Antibody Fv design against a bacterial Nudix hydrolase domain-containing protein

Target sequence: MTPRVSCVFVCHDGGGEILLAKRSVRARDEPGTWDTGAGALEFGETFEQAVTREVGEEYGTAAHAIELLGVRNVLRPGSHWVALVFSVRVERAAVVNGEPHKFDELGWFRLDALPHPLHSQLPASLALLSRPAQG

Starting Fv, with heavy (HC) and light (LC) chains each numbered sequentially: VH: DVQLVESGGGLVQPGGSRKLSCAASGFDISSYFMHWVRQAPEKGLEWVAYINRYTDEKYYADTVKGRFTISRDNPKNTLFLQMTSLRSEDTAMYYCARASLKDFLLGFYMDVWGAGTTVTVSS VL: DIQLTQSPASLAVSLGQRVTISCRASESLLRRGNNYLQWYQQKPGQPPKLLIYAASNLASGVPARFSGSGSGTDFSLNIHPVEEDDIAMYFCQQNLKWPLTFGGGTKLEIK

This is the structural model for those sequences.
């Protein structure tokens, strides 16, 4: 009934590659597609706290240089999310699959050599990542 | 091998309209960010319009906003600029440009340019 | 809008000399450790050609006698040694914020 808030985090290595996860074949929505990490904002968290917690849960590592890229109003049948999209620097060597029941695989990709298939929402996050700021 | 060719320029009266085309070869425009940039006679470069590869989101310079529309036909590998309510200050060579994004940390940059097509707005 | 001010507006040098073209931005172009500034060359009667991206990275096929430097608000394009083929206009351009903007240009001539 009430819109929920999601923190979407595009993790990168500082060298131009982003971290994507292949959604489990058991996923309720879009199984087997590649996407960023995401998690619900919980009561009482700042955005940095939520992103740090979720990066830790999903990738087992610390989050650095957290930057809000934009906000998306996502309406789908039976759900309404306000998605806050962040870029996050992580240490590549420290990344592990912290949720093997949710993710079948992790991978590092350049934006000109993305894996397939992509989650339907990933292009919108990538558009926020690649654009100049509003002046 | 990679090439952009603009067409559709010419002489037009103030208040008139023109649709410029930019035919791409050697690459798919759907895979790149695309721009229009113009250059008035004996002047510098002015960015005009942009279309995002991922979502077709568009941005325009304030000088053309509301009068110009960027679009593309991916099956035909062609970029367009629809110009309306043309003014004498729109007189320029119009270039289409391809922008690459190899590393998002560096942003996109215009790595392939067409030869341009001239629009002259004169009574 | 981010304004880019180039200097000098024009210069003439002898073959083999060093040229330095300056570009000053009205606000810092530094974001996440990278500078959002490009340099383009435009020879007479030709479209612009990318020389340098992200302040200091040489574009593919560009001779090593071109180099870019600077950070924040102050940037330079260096040409050494200058060759006759370098007769052109040179433009800096920023891609940090909309609208994308270019410097006013620097005309290089050979004495």
């Amino acid at each position: 009934m009430t819109p929920r808030v999601s923190c979407v985090f595009v993790c990168h290595d500082g060298g131009g590659e982003i971290l994507l996860a292949k959604r489990s074949v058991r996923a309720r929505d879009e199984p087997g597609t590649w996407d960023t990490g995401a998690g619900a904002l919980e009561f009482g968290e700042t955005f940095e706290q939520a992103v740090t917690r979720e990066v830790g849960e999903e990738y087992g590592t610390a989050a650095h240089a957290i930057e809000l890229l934009g906000v998306r109003n996502v309406l789908r049948p039976g759900s309404h999310w306000v998605a806050l999209v962040f870029s996050v620097r992580v240490e590549r060597a420290a990344v592990v699959n912290g949720e093997p029941h949710k993710f079948d695989e992790l991978g590092w990709f350049r934006l000109d050599a993305l894996p397939h298939p992509l989650h339907s929402q990933l292009p919108a996050s990538l558009a926020l990542l690649s654009r100049p700021a509003q002046g | 091998d990679v090439q952009l060719v603009e067409s559709g320029g010419g002489l037009v009266q103030p208040g008139g309209s023109r649709k410029l085309s930019c035919a791409a070869s050697g690459f798919d425009i759907s895979s790149y960010f695309m721009h229009w940039v113009r250059q008035a006679p004996e002047k510098g470069l002015e960015w005009v319009a942009y279309i995002n590869r991922y979502t077709d989101e568009k941005y325009y310079a304030d000088t053309v906003k509301g009068r110009f529309t960027i679009s593309r036909d991916n099956p035909k590998n062609t970029l367009f600029l629809q110009m309306t309510s043309l003014r004498s200050e729109d007189t320029a060579m119009y270039y289409c440009a391809r922008a690459s994004l190899k590393d998002f940390l560096l942003g996109f940059y215009m790595d392939v340019w067409g030869a341009g097509t001239t629009v002259t707005v004169s009574s | 809008d981010i304004q880019l001010t180039q200097s000098p507006a024009s210069l003439a040098v002898s073959l083999g000399q060093r040229v330095t073209i300056s570009c000053r931005a009205s606000e810092s172009l530094l974001r996440r450790g990278n500078n959002y500034l490009q340099w383009y060359q435009q020879k007479p009667g030709q479209p612009p050609k990318l020389l340098i991206y992200a302040a200091s990275n040489l574009a593919s096929g560009v001779p090593a006698r071109f180099s870019g430097s600077g950070s924040g608000t102050d940037f330079s394009l260096n040409i050494h040694p200058v060759e006759e083929d370098d007769i052109a206009m040179y433009f800096c351009q920023q891609n940090l914020k909309w609208p994308l903007t270019f410097g006013g240009g620097t005309k290089l001539e050979i004495k």

All structures and binding effects described here are computed, and none is measured.

1. The first candidate carries HC K102Y, in CDR-H3. In the starting design, HC Lys102 forms a hydrogen bond to target Arg110 through its backbone. The mutation is predicted to destabilize the complex. The tyrosine only grazes Arg110, and the hydrogen bond is gone. New contacts from LC Arg32 to target Ser87 and from LC Leu100 to target Pro132 do not compensate. Because the lost bond belongs to the backbone, the side chain probably acts indirectly, by altering how the loop sits.

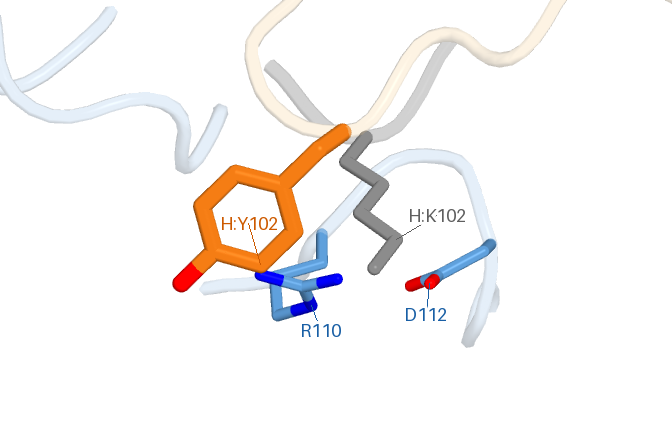
HC K102Y is shown near target Arg110 and Asp112, with the old side chain in gray, the new one in orange and target residues in blue. The close-ups each come from a single predicted structure, whose polar contacts are dashed; some don't hold up in repeat predictions, and the text doesn't count them.

2. HC K102L replaces the same lysine, whose backbone bonds to target Arg110, with a branched aliphatic residue. Predicted binding is reduced relative to the start. Leucine also makes only marginal contact with Arg110, and neighboring HC Asp103 no longer rests against target Gly16. Two different hydrophobic residues give the same result, which suggests that this position suits a flexible, charged side chain and offers little nonpolar surface to bury.

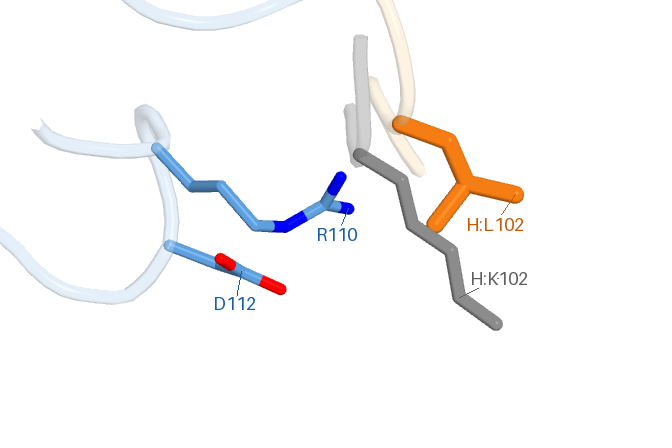
HC K102L is shown with target Arg110 and Asp112.

3. HC N52F changes a CDR-H2 asparagine that lightly brushes target Ala127 and Ser130. The candidate is inferior to the starting design by the score. The new ring packs against Ala127, and LC Leu100 reaches target Pro132. However, HC Phe33 loses target Ser130, HC Tyr54 loses target Leu126, and the bond from HC Lys102 to target Arg110 disappears. The added bulk seems to displace neighboring residues from their contacts.

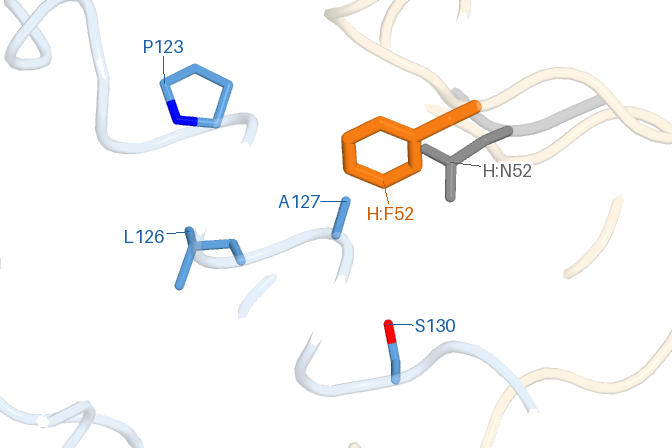
HC N52F is shown with target Pro123, Leu126, Ala127 and Ser130.

4. HC Y54Q removes a CDR-H2 aromatic ring that lies against Pro123, Leu126 and Ala127, all in a target helix. This candidate is far less likely to bind than the start, by the model. No reliable pose emerges, so its contacts cannot be described. The helix presents a nonpolar face, and a flexible, polar glutamine is probably a poor substitute for a broad ring there.

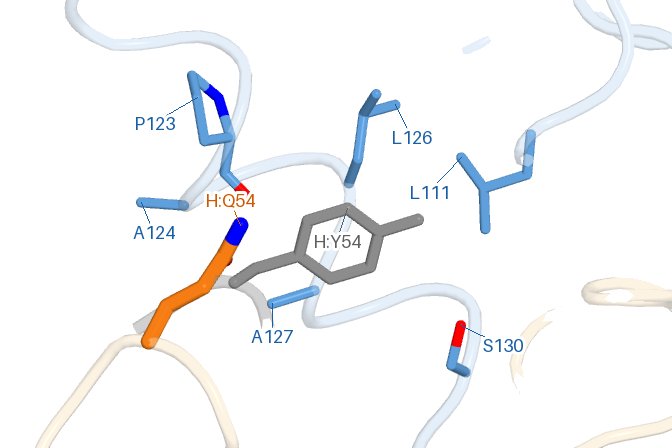
HC Y54Q is shown with target residues including Pro123, Leu126 and Ala127.

5. HC Y54F takes only the hydroxyl off the tyrosine that covers target Pro123, Leu126 and Ala127. The mutation is predicted to stabilize the complex, and it is carried forward in the best design so far. Phenylalanine keeps these contacts and adds target Leu114. Elsewhere, HC Tyr32 gains packing and a hydrogen bond with target Asp112, and HC Phe108 gains target Ser130. HC Leu101 loses Ser130, HC Asp103 loses target Gly16, and the bond from HC Lys102 to target Arg110 goes too, so that bond is evidently not essential. Without a polar tip, the ring can probably settle more fully into the hydrophobic patch.

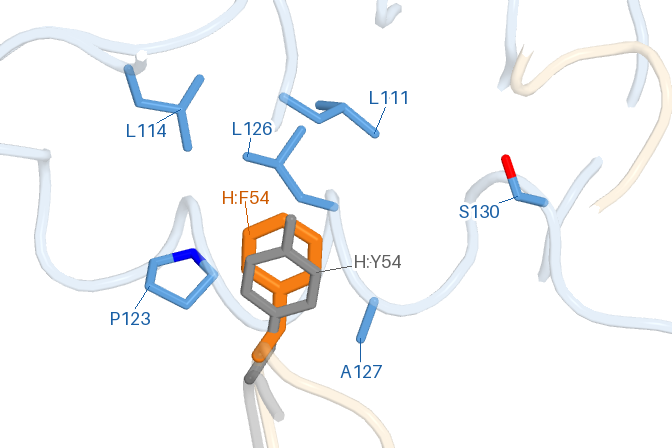
HC Y54F is shown with target residues including Leu114, Pro123, Leu126 and Ala127.

6. HC F54L puts leucine in place of the ring that now spans target Leu114, Pro123, Leu126 and Ala127. Predicted binding is sharply reduced compared with the best design so far. Leucine reaches only Leu126. HC Tyr32 also loses its hydrogen bond to target Asp112, while LC Trp98 picks up target Gln134. Hydrophobicity alone appears insufficient: the results at this position suggest that the patch needs the width of an aromatic ring, preferably a wholly nonpolar one.

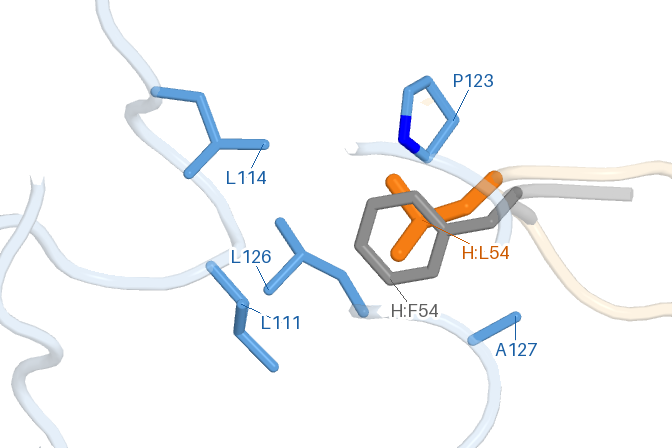
HC F54L is shown with target residues including Leu114, Pro123, Leu126 and Ala127.

7. HC F108L makes the same chemical change in CDR-H3, where the phenylalanine touches Ser130 and Pro132 in a target loop. Predicted binding is essentially unchanged, and the best design so far keeps its phenylalanine. Leucine maintains both contacts. Unlike the packing at HC position 54, these contacts apparently need only a moderately sized nonpolar group.

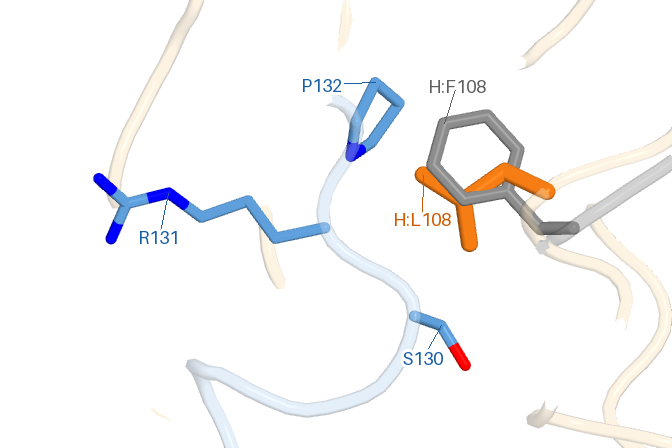
HC F108L is shown with target Ser130, Arg131 and Pro132.

8. HC L101R introduces a positive charge at a CDR-H3 position that packs against target Leu111. By the model, the candidate is less likely to bind than the best design so far. Arginine retains that packing, bonds to the Leu111 backbone and touches target Asp112, though without forming a salt bridge. Meanwhile HC Tyr32 loses both its packing and its hydrogen bond with Asp112. The long side chain may compete with the tyrosine for this spot, and partly burying its charge could cost more than the new bond returns.

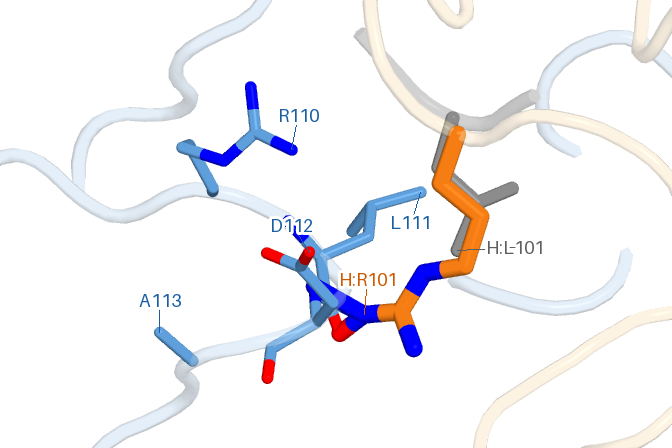
HC L101R is shown with target Arg110, Leu111, Asp112 and Ala113.

9. HC N52I returns to the CDR-H2 asparagine, which in the best design so far forms a hydrogen bond to the backbone of target Ala127. The mutation is predicted to destabilize the complex. Isoleucine trades that bond for packing on Ala127 and target Arg131. HC Phe54 loses target Leu126, and HC Tyr32 loses its contacts with target Asp112. Both larger, nonpolar replacements at position 52 thus separate the ring at position 54 from Leu126, suggesting that a small polar residue lets CDR-H2 sit closer to the helix.

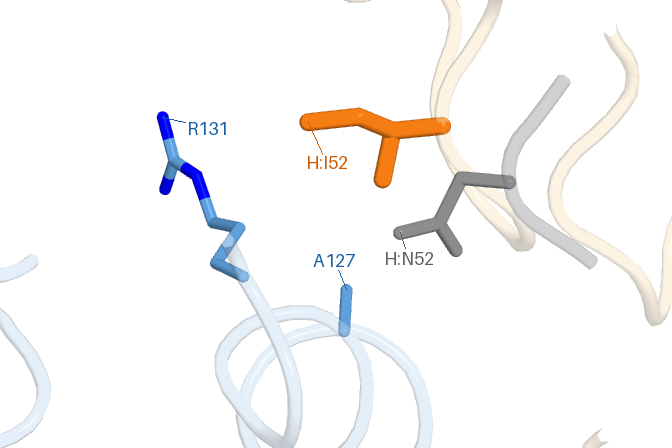
HC N52I is shown with target Ala127 and Arg131.

10. HC T55Q lengthens a CDR-H2 side chain that rests on target Ala127. The candidate is about level with the best design so far by the score, and is not carried forward. Glutamine finds no consistent contact, and the pose shifts. HC Phe104 gains packing on target Pro123 and Leu126, and the HC Leu105 backbone bonds to target Ser130. In exchange, HC Tyr32 leaves target Asp112, and HC Arg53 loses a hydrogen bond to the backbone of target Leu111. Gains and losses seem to cancel, so the tie does not mean that the interface is undisturbed.

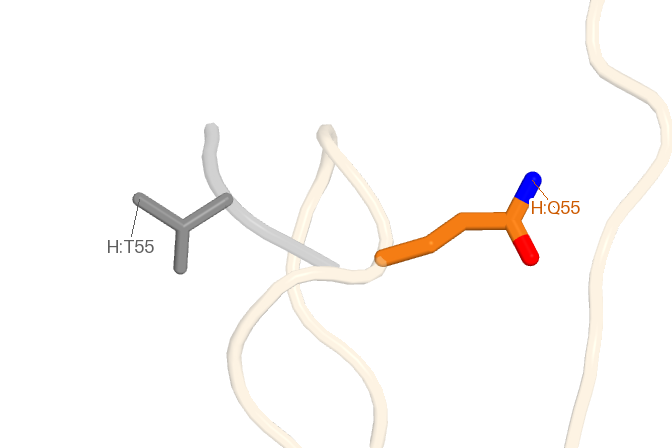
HC T55Q is shown with the old binder laid onto the new pose and no target residue close enough to be drawn.

11. HC T55W places the largest aromatic side chain where threonine meets target Ala127. Predicted binding is greatly reduced against the best design so far. Tryptophan packs on target Ala124 instead, about one helical turn away, and the hydrogen bond from HC Tyr32 to target Asp112 is lost. These modest changes do not fully explain so large a drop. A rigid indole may be hard to accommodate beside the helix, where a flexible glutamine can turn away.

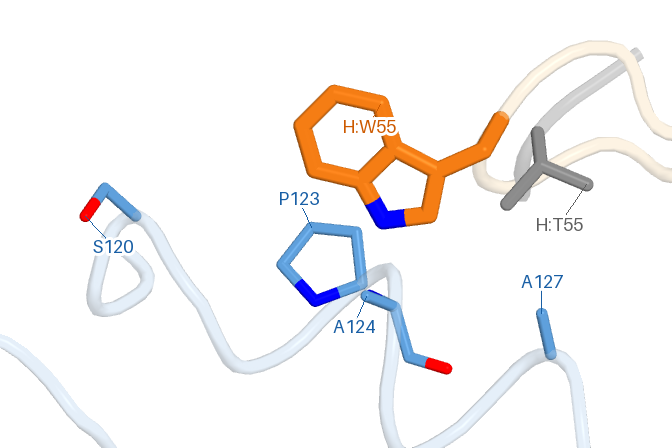
HC T55W is shown with target Ser120, Pro123, Ala124 and Ala127.

12. HC Y59F removes the hydroxyl from a CDR-H2 tyrosine that both packs against and hydrogen-bonds to target Gln134, near the C-terminus. The mutation is predicted to leave the complex about as stable as before, and tyrosine stays. Phenylalanine preserves the packing without the bond, and LC Trp98 also comes to touch Gln134. The bond probably contributes little, as is common when water can satisfy both partners equally well.

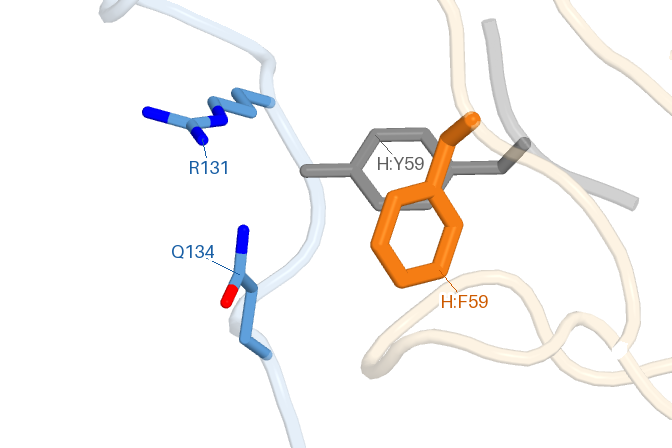
HC Y59F is shown with target Arg131 and Gln134.

13. HC F108Y adds a hydroxyl to the CDR-H3 ring that contacts target Ser130 and Pro132. Predicted binding is improved, and the mutation joins HC Y54F in the best design so far. Tyrosine keeps Ser130, gives up Pro132, packs against target Leu111 and Leu129, and forms a hydrogen bond to the Leu129 backbone. Since leucine and phenylalanine perform alike here, the gain probably comes from the hydroxyl finding a backbone partner and holding the ring against the two leucines. The same group that is better removed at HC position 54 is useful where it can pair.

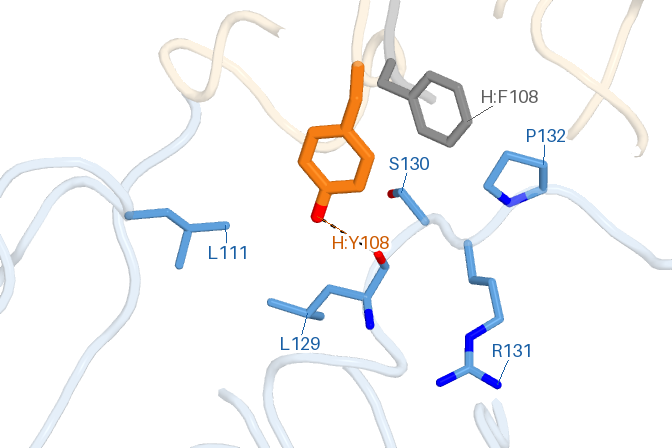
HC F108Y is shown with target residues including Leu111, Leu129, Ser130 and Pro132.

14. HC R53L replaces a CDR-H2 arginine that hydrogen-bonds to the backbone of target Leu111. By the score, the candidate is inferior to the best design so far. Leucine makes no lasting contact with the target. It is shorter than arginine and has no side-chain donor, so it probably gives up the bond without reaching any nonpolar surface in return.

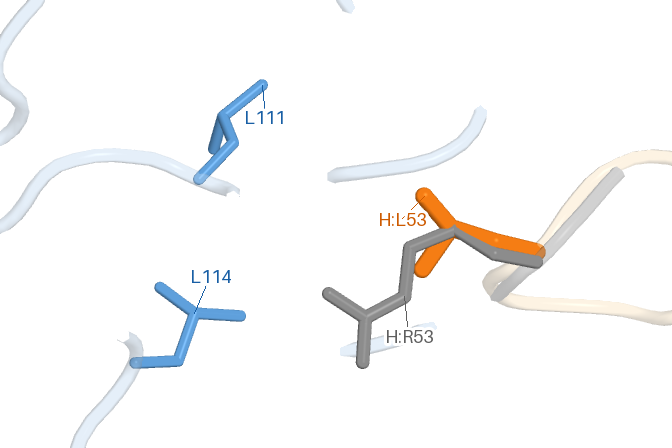
HC R53L is shown with target Leu111 and Leu114.

15. HC F33N changes a CDR-H1 phenylalanine that touches target Ser130 in the starting design but has no consistent target contact in the best design so far. The mutation is predicted to destabilize the complex. Asparagine only skims Ser130, and although LC Lys97 gains target Gly135, HC Tyr108 loses its packing on target Leu111 and Leu129. Phe33 probably supports the interface from behind by helping to position Tyr108.

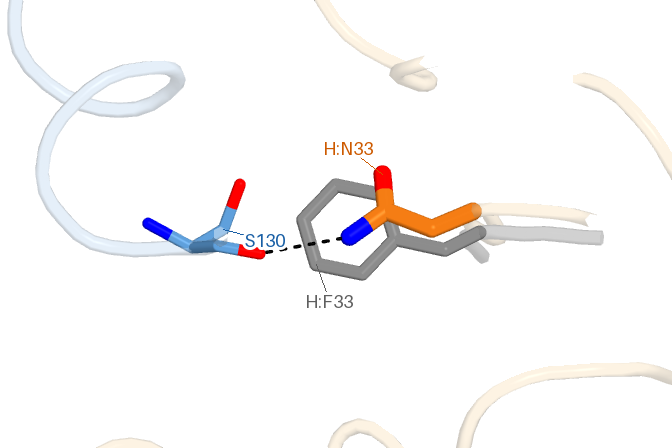
HC F33N is shown with target Ser130.

The best design overall is candidate 13, which carries HC Y54F/F108Y. It is far superior to the starting design by the score, and its interface is predicted with confidence.

Final sequence: VH: DVQLVESGGGLVQPGGSRKLSCAASGFDISSYFMHWVRQAPEKGLEWVAYINRFTDEKYYADTVKGRFTISRDNPKNTLFLQMTSLRSEDTAMYYCARASLKDFLLGYYMDVWGAGTTVTVSS VL: DIQLTQSPASLAVSLGQRVTISCRASESLLRRGNNYLQWYQQKPGQPPKLLIYAASNLASGVPARFSGSGSGTDFSLNIHPVEEDDIAMYFCQQNLKWPLTFGGGTKLEIK

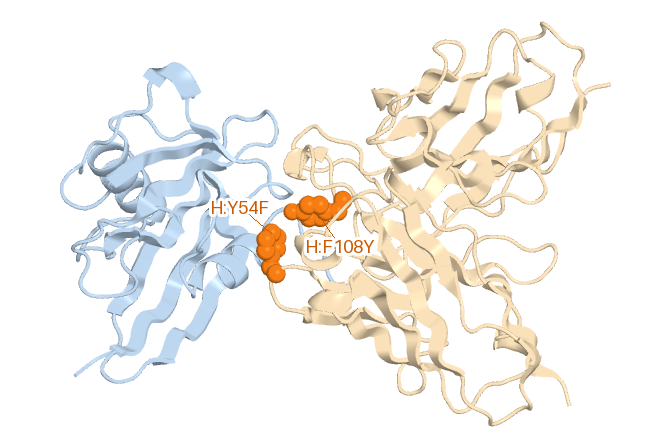
The whole final complex is shown with the target in pale blue, the binder in pale orange and the side chains that differ from the start as orange spheres.

Against this target, the predictions favor two aromatic anchors with different chemistry. HC position 54 does best with phenylalanine, covering the nonpolar patch of target Leu114, Pro123, Leu126 and Ala127. HC position 108 does best with tyrosine, which packs on target Leu111, Leu129 and Ser130 and bonds to the Leu129 backbone. Around them, the model prefers a long hydrogen-bond donor at HC Arg53, a nonpolar residue at HC Leu101, a small polar one at HC Asn52 and a supporting ring at HC Phe33. Either tyrosine or phenylalanine serves at HC position 59.

Other contacts appear in both the starting and final models, although no mutation tests them. HC Phe104 packs on target His12, Ile18, Leu111 and Leu129, and HC Leu105 on target His12 and Gly14. Salt bridges join HC Glu57 to target Arg131, and LC Arg31 and Arg32 to target Glu67. LC Leu96 and Trp98 form backbone hydrogen bonds with target Ala133.

The predictions most strongly disfavor losing the ring at HC position 54 or placing tryptophan at HC position 55. They also argue against larger hydrophobic residues at HC position 52, hydrophobic replacements for HC Lys102 or Arg53, arginine at HC position 101, and asparagine in place of HC Phe33.